User: What is the starting design, and how does it sit on its target?

The target, an oxidoreductase from Pseudomonadota: MKRIIRVRGGRADVVADDCRLFEAGAPADVDARHIVPVALWRQWRACGGLPPAYAGVWIGAADDFDDVAEALVALPLLAVDFPSFRDGRGYSVAYLLRSRYGYTGELRAVGDVLRDQLFYMHRCGFDAFDVRAGKDIHDALLGLATYTVRYQGAVDDPVPLFRKRSADSSNPDGEH

The starting 68-residue minibinder: MTKEERRRELLSDAFEEMLKALNEDDIEKMRKFKDMIGEFKKEVEKMPDYRVIFLMMFEDIEEAVENE

Here is the predicted structure of the unmutated complex.
Amino acid sequence: MKRIIRVRGGRADVVADDCRLFEAGAPADVDARHIVPVALWRQWRACGGLPPAYAGVWIGAADDFDDVAEALVALPLLAVDFPSFRDGRGYSVAYLLRSRYGYTGELRAVGDVLRDQLFYMHRCGFDAFDVRAGKDIHDALLGLATYTVRYQGAVDDPVPLFRKRSADSSNPDGEH
Amino acid sequence: MTKEERRRELLSDAFEEMLKALNEDDIEKMRKFKDMIGEFKKEVEKMPDYRVIFLMMFEDIEEAVENE
Repeated sequence: MKRIIRVRGGRADVVADDCRLFEAGAPADVDARHIVPVALWRQWRACGGLPPAYAGVWIGAADDFDDVAEALVALPLLAVDFPSFRDGRGYSVAYLLRSRYGYTGELRAVGDVLRDQLFYMHRCGFDAFDVRAGKDIHDALLGLATYTVRYQGAVDDPVPLFRKRSADSSNPDGEH
Repeated sequence: MTKEERRRELLSDAFEEMLKALNEDDIEKMRKFKDMIGEFKKEVEKMPDYRVIFLMMFEDIEEAVENE
């Protein structure tokens, strides 16, 4: 059973999740566990041919989605694909979904996702992480769990993962 | 390689190195990045897809160097 990291209520946990990316094909090839690419989803939607069941939609680093953003944010699961851990574009996608479009569902980082990115991914709006295959997911959780431990069991309340930018902190600590 | 592809590679390389410096708490490397923030901002303005993550990292680098 594939496992992912999911953050809820400021707590990060490893949970079972067998959703998988759909790469290419027709709507008939899609099942309830598939996360379908936004480019295909857009085409299918325009023709009234959405699959009867699917888990969500994924957005690639180069994908445009502004024209369908209102329909996307109605979905319970959106994913953003990181083709390389060095690719910085997915952070902007997450930020736009949360800030401009008000997305409140699960926002999952997929693809080349490593422990060292999770802190910044979460700050940009990701709350689920499908860590790259072959990596120790419990080691990756410790990266996020650092802020969880500091919030839940630390002697002081350390700099949290959701900390506001202190350089601009005339009154941002009351927000987010 | 186009100018845009070259810029993306430059920013991707910078992102990786800044991320490493921040995760390792490498203050000396962060000082070097702080001196280069103006140059990186010019490149980031030409590739807004990277703006969010770079602005966050710039702020964290400035804070880390200031508070050492």

Reply: It binds through helices 1 and 3 in the model. On helix 1, Glu9, Asp13 and Glu16 form salt bridges with the target's loop residue Arg86, while Leu19 and Leu22 lean on target Tyr120. Helix 3 runs from target Gly88 and Arg89 to Tyr120 and Arg123. Residues numbered 85 and above always belong to the target. Every structure and binding effect here is computed, not measured.

User: What does the binder mutation Asp49→Gly do?

Reply: The prediction is about level, so the starting design remains the running best. Glycine gives up the contact with target Arg89 but keeps the backbone hydrogen bond to Ser92, and binder Leu19 picks up Gln117. The aspartate side chain seems dispensable.

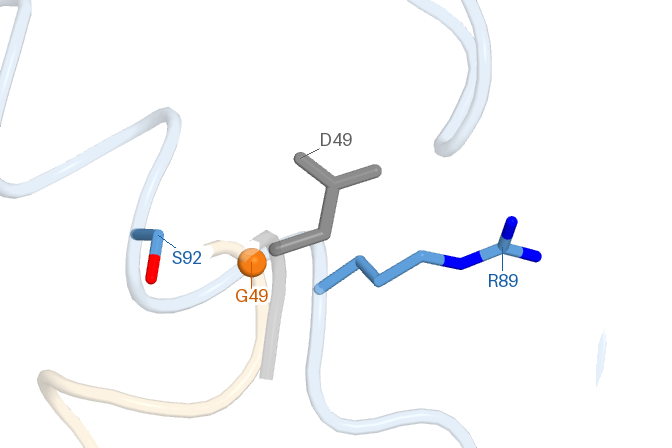
Asp49→Gly beside target Arg89 and Ser92, with the old side chain gray, the new one orange and target residues blue. Here and below, any dashes link polar atoms that lie close in one sampled model; the description keeps to bonds found in a majority of the models.

User: What about Pro48→Glu with Met56→Leu?

Reply: This variant comes out far behind in the prediction. Position 48 only grazes target Ser92 either way. Leu56 keeps Tyr120 and Arg123 but loses Cys124. The binder shifts, breaking Glu9's salt bridge to Arg86 and Asn23's hydrogen bond to the Asp116 backbone. Either mutation could be responsible.

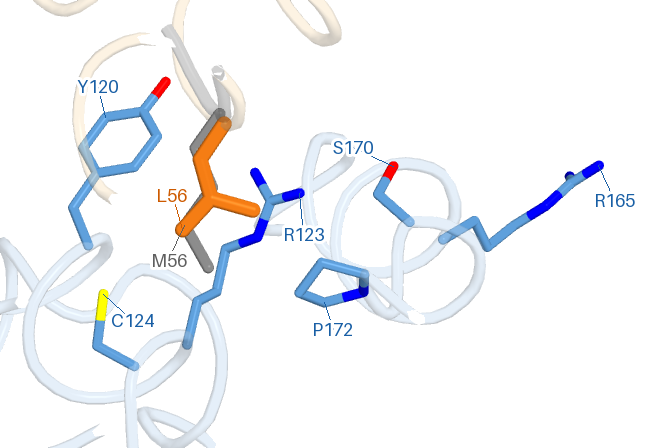
Met56→Leu with target Tyr120, Arg123 and Cys124.

User: And Asp25→Asn together with Asp49→Gly?

Reply: The score is essentially unchanged. Loop position 25 has no lasting target contact as either residue. Although the binder moves, Gly49 behaves as before, losing Arg89 and holding Ser92. Neither mutation is kept.

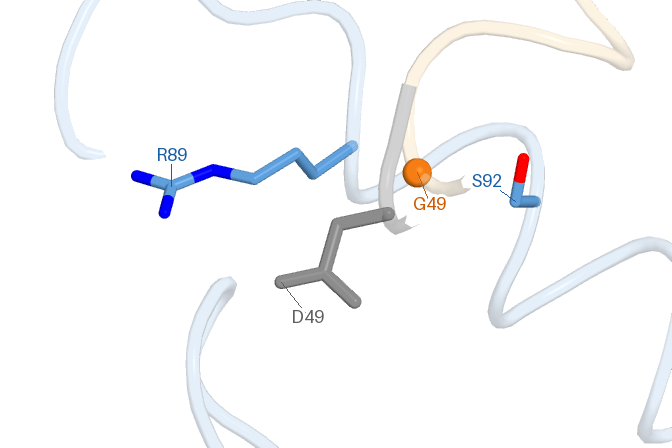
Asp49→Gly near target Arg89 and Ser92.

User: How does Glu59→Trp fare?

Reply: The modelled interaction gets weaker. Neither side chain at this helix 3 position engages the target consistently, so the contacts don't explain the drop.

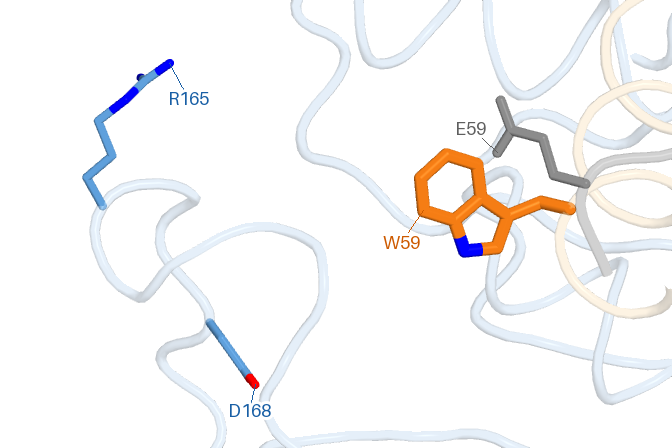
Glu59→Trp with target Arg165 and Asp168.

User: And Glu59→Asp?

Reply: It ties with the running best, which stays. Aspartate keeps the negative charge and likewise finds no steady partner. This position may tolerate a small acid better than a bulky aromatic.

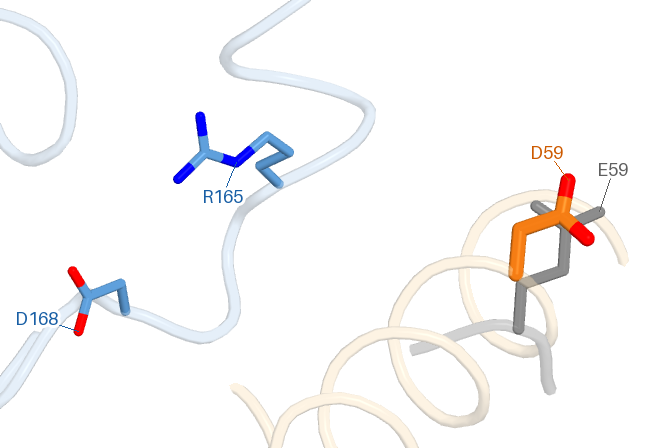
Glu59→Asp with target Arg165 and Asp168.

User: What happens with Glu9→Met and Asp60→Gln?

Reply: The pair is far inferior by the score. Met9 loses the salt bridge to target Arg86. Gln60 touches Tyr151, abandoning aspartate's hydrogen bond to Tyr120 and salt bridge to Arg123. Binder Tyr50 also leaves Arg89. Removing charge pairs at both ends of the interface probably hurts, though their shares can't be separated.

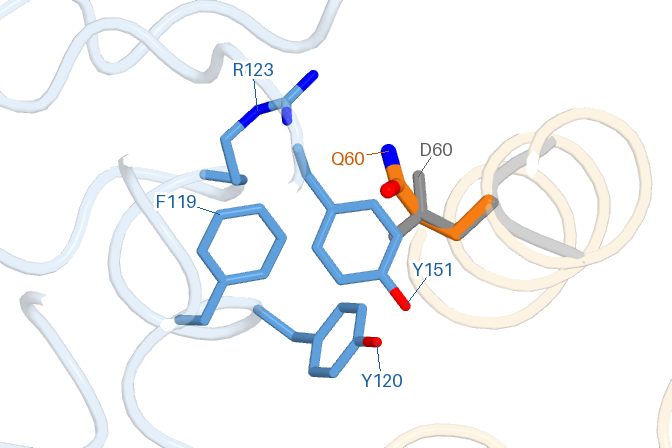
Asp60→Gln, with the old binder laid onto the new pose, among target Phe119, Tyr120, Arg123 and Tyr151.

User: What does Asp49→Trp give?

Reply: It comes out behind in the prediction. Tryptophan retains the contacts with target Arg89 and Ser92, but neighbouring Tyr50 loses its hydrogen bond to the Gly88 backbone. Since glycine is tolerated, bulk may be the difficulty.

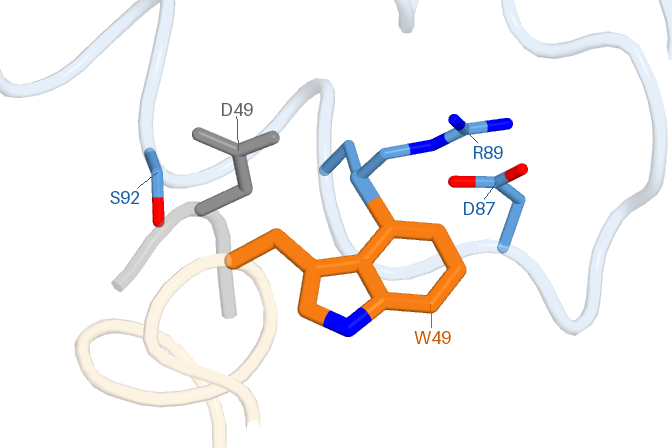
Asp49→Trp beside target Asp87, Arg89 and Ser92.

User: How about Met56→Gln with Glu59→Asp?

Reply: The modelled interaction holds about steady, and neither is carried forward. Gln56 trades methionine's packing against target Tyr120, Arg123 and Cys124 for a hydrogen bond to Arg123. Asp59 just brushes Arg163, and binder Leu19 gains Gln117. The polar contact may compensate, and losing Cys124 is apparently not always costly.

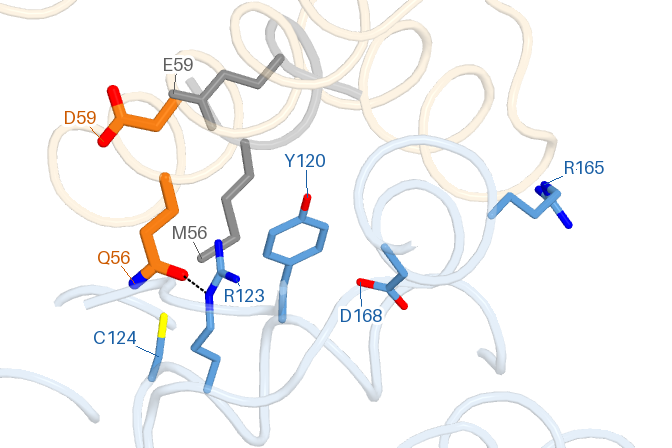
Met56→Gln and Glu59→Asp with target Tyr120, Arg123, Cys124, Arg165 and Asp168.

User: And Glu9→Gln plus Asp13→Ala?

Reply: By the score, this variant is inferior. Both acids form salt bridges with target Arg86, and neither neutral replacement holds a contact. That suggests the arginine favors negative charge on helix 1, without showing which acid matters more.

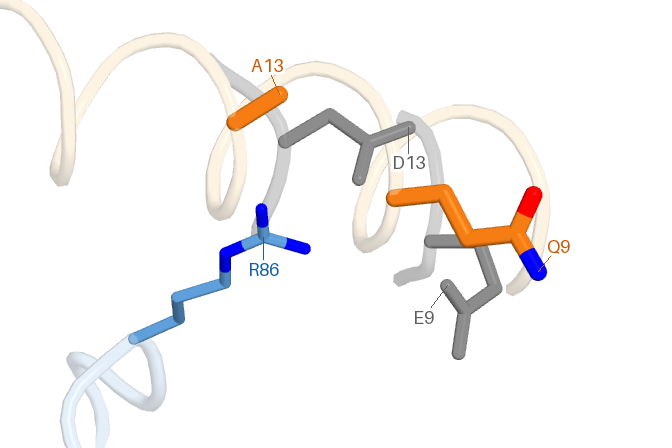
Glu9→Gln and Asp13→Ala near target Arg86.

User: What comes of Leu22→Glu with Arg51→Val?

Reply: It falls far behind in the prediction, and the binder cannot be placed reliably. Originally, Leu22 rests on target Tyr120 and Arg51 only skims Ser92. Putting a charge against that aromatic ring is a plausible cause, but Val51 may contribute too.

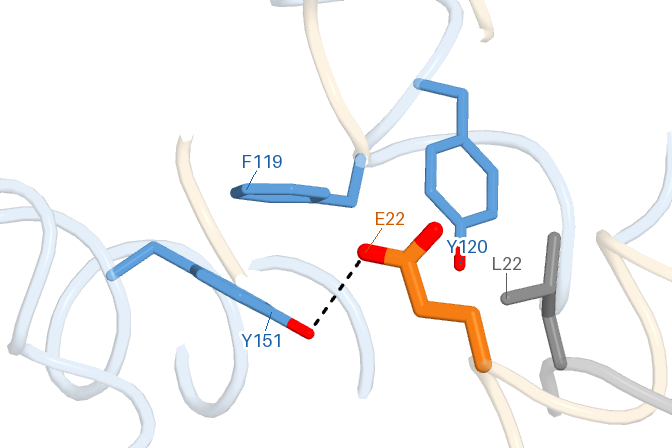
Leu22→Glu with target Phe119, Tyr120 and Tyr151.

User: What does Ser12→Asp do?

Reply: The modelled interaction gets stronger, making this the new running best. Like serine, Asp12 lies against target Arg86. No new salt bridge appears, but extra negative charge beside the arginine plausibly helps. Binder Leu19 gains Gln117, while Tyr50 loses its hydrogen bond to Gly88, so that bond seems inessential.

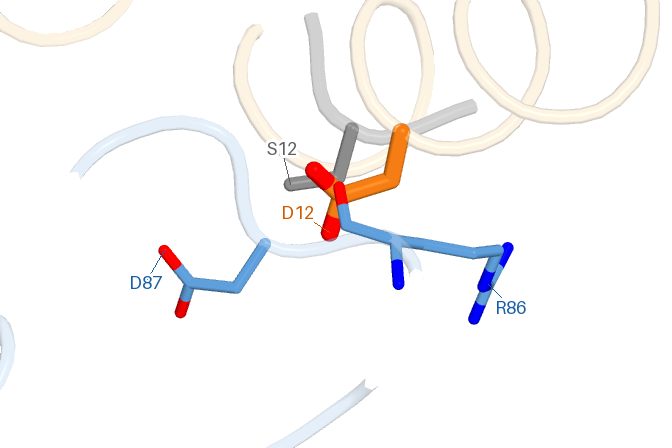
Ser12→Asp beside target Arg86 and Asp87.

User: On that background, what about Phe15→Val with Asp25→Asn?

Reply: This variant comes out ahead in the prediction and becomes the running best, keeping both mutations. Val15 still touches target Arg86 but no longer Tyr91, and Asn25 stays off the interface. The binder repositions: Val52 reaches Tyr91, Glu59 forms a salt bridge with Arg123, and Leu19 leaves Asp116. A smaller residue at 15 may let helix 3 settle better. Asn25's earlier neutral showing fits that reading, though valine is never tested alone.

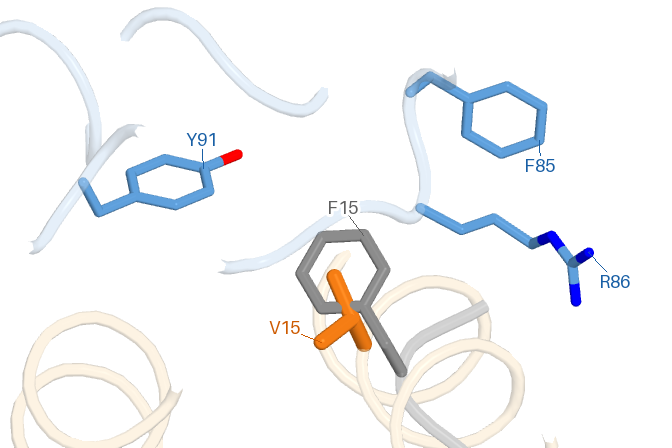
Phe15→Val with target Phe85, Arg86 and Tyr91.

User: How does Asp49→Tyr compare with that design?

Reply: It is inferior by the score. Tyrosine preserves the contact with target Arg89 and the backbone hydrogen bond to Ser92, so the contacts offer no explanation. It does echo tryptophan, suggesting that large aromatics suit this spot poorly.

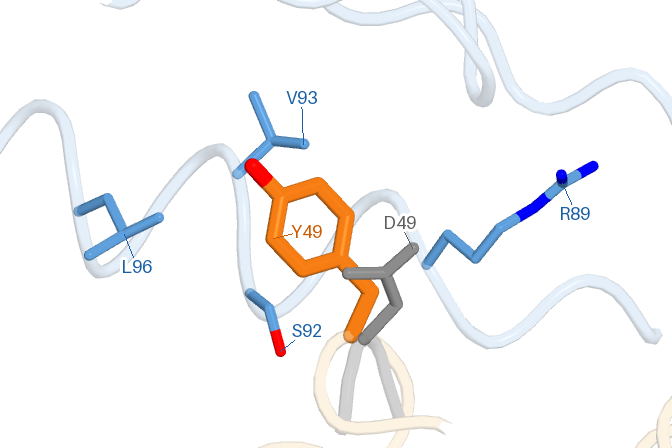
Asp49→Tyr among target Arg89, Ser92, Val93 and Leu96.

User: And Val52→Thr?

Reply: The prediction hardly moves, so valine stays. Similar in shape, threonine still nestles against target Tyr91, Ser92 and Tyr95, and adds a hydrogen bond to Ser92 as the binder shifts. The bond may merely repay the cost of shielding a hydroxyl from water.

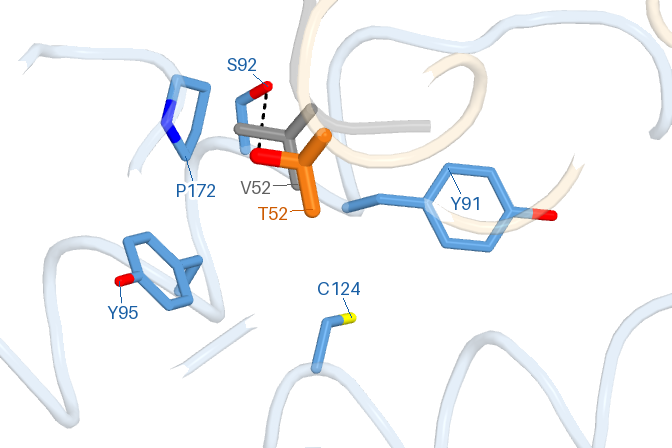
Val52→Thr with target Tyr91, Ser92 and Tyr95.

User: What about Asp12→Thr with Val15→Phe?

Reply: The modelled interaction gets much weaker. Thr12 touches target Arg86 without offering a charge. Phe15 regains Tyr91 and Leu19 regains Asp116, but on helix 3, Tyr50 loses Arg89, Val52 loses Tyr91 and Ile53 loses Gly88. This fits phenylalanine displacing that helix, although the lost acid may matter as well.

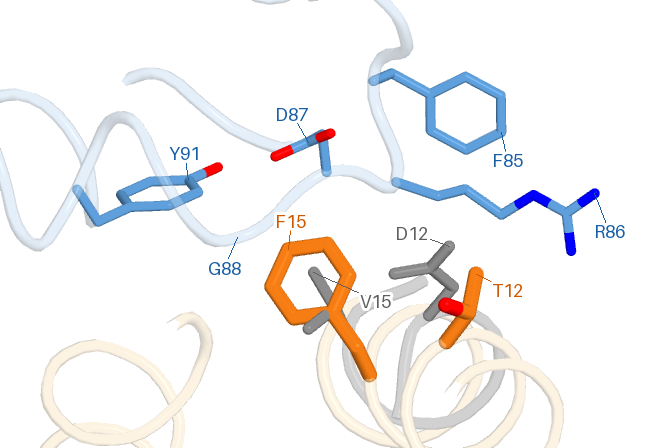
Val15→Phe and Asp12→Thr beside target Phe85, Arg86, Asp87, Gly88 and Tyr91.

User: Which design is best overall?

Reply: The one carrying Ser12→Asp, Phe15→Val and Asp25→Asn. It comes out far ahead of the start in the prediction, with a confidently modelled interface.

Its sequence: MTKEERRRELLDDAVEEMLKALNENDIEKMRKFKDMIGEFKKEVEKMPDYRVIFLMMFEDIEEAVENE

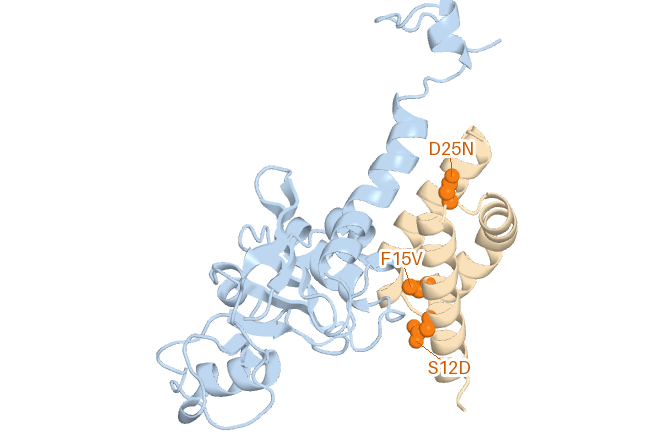
The whole final complex, with the target pale blue, the binder pale orange and side chains that differ from the start as orange spheres.

User: So what does this target want from a binder?

Reply: The predictions favor acids facing its arginines: binder Asp12, Asp13 and Glu16 around Arg86, and Glu59 and Asp60 at Arg123, with Asp60 also hydrogen bonding to Tyr120. That tyrosine is surrounded by hydrophobic Leu19, Leu22, Ile53 and Met56, though glutamine is tolerated at 56. Asn23 bonds to the Asp116 backbone, and Tyr50 covers Gly88 and Arg89. Near Tyr91, compact side chains appear to suit: valine at 15, and valine or threonine at 52.

The predictions disfavor large aromatics at 49 and tryptophan at 59. On evidence from paired mutations only, they also argue against stripping the acids that face Arg86 and Arg123, placing a charge at 22, or combining Glu48 with Leu56.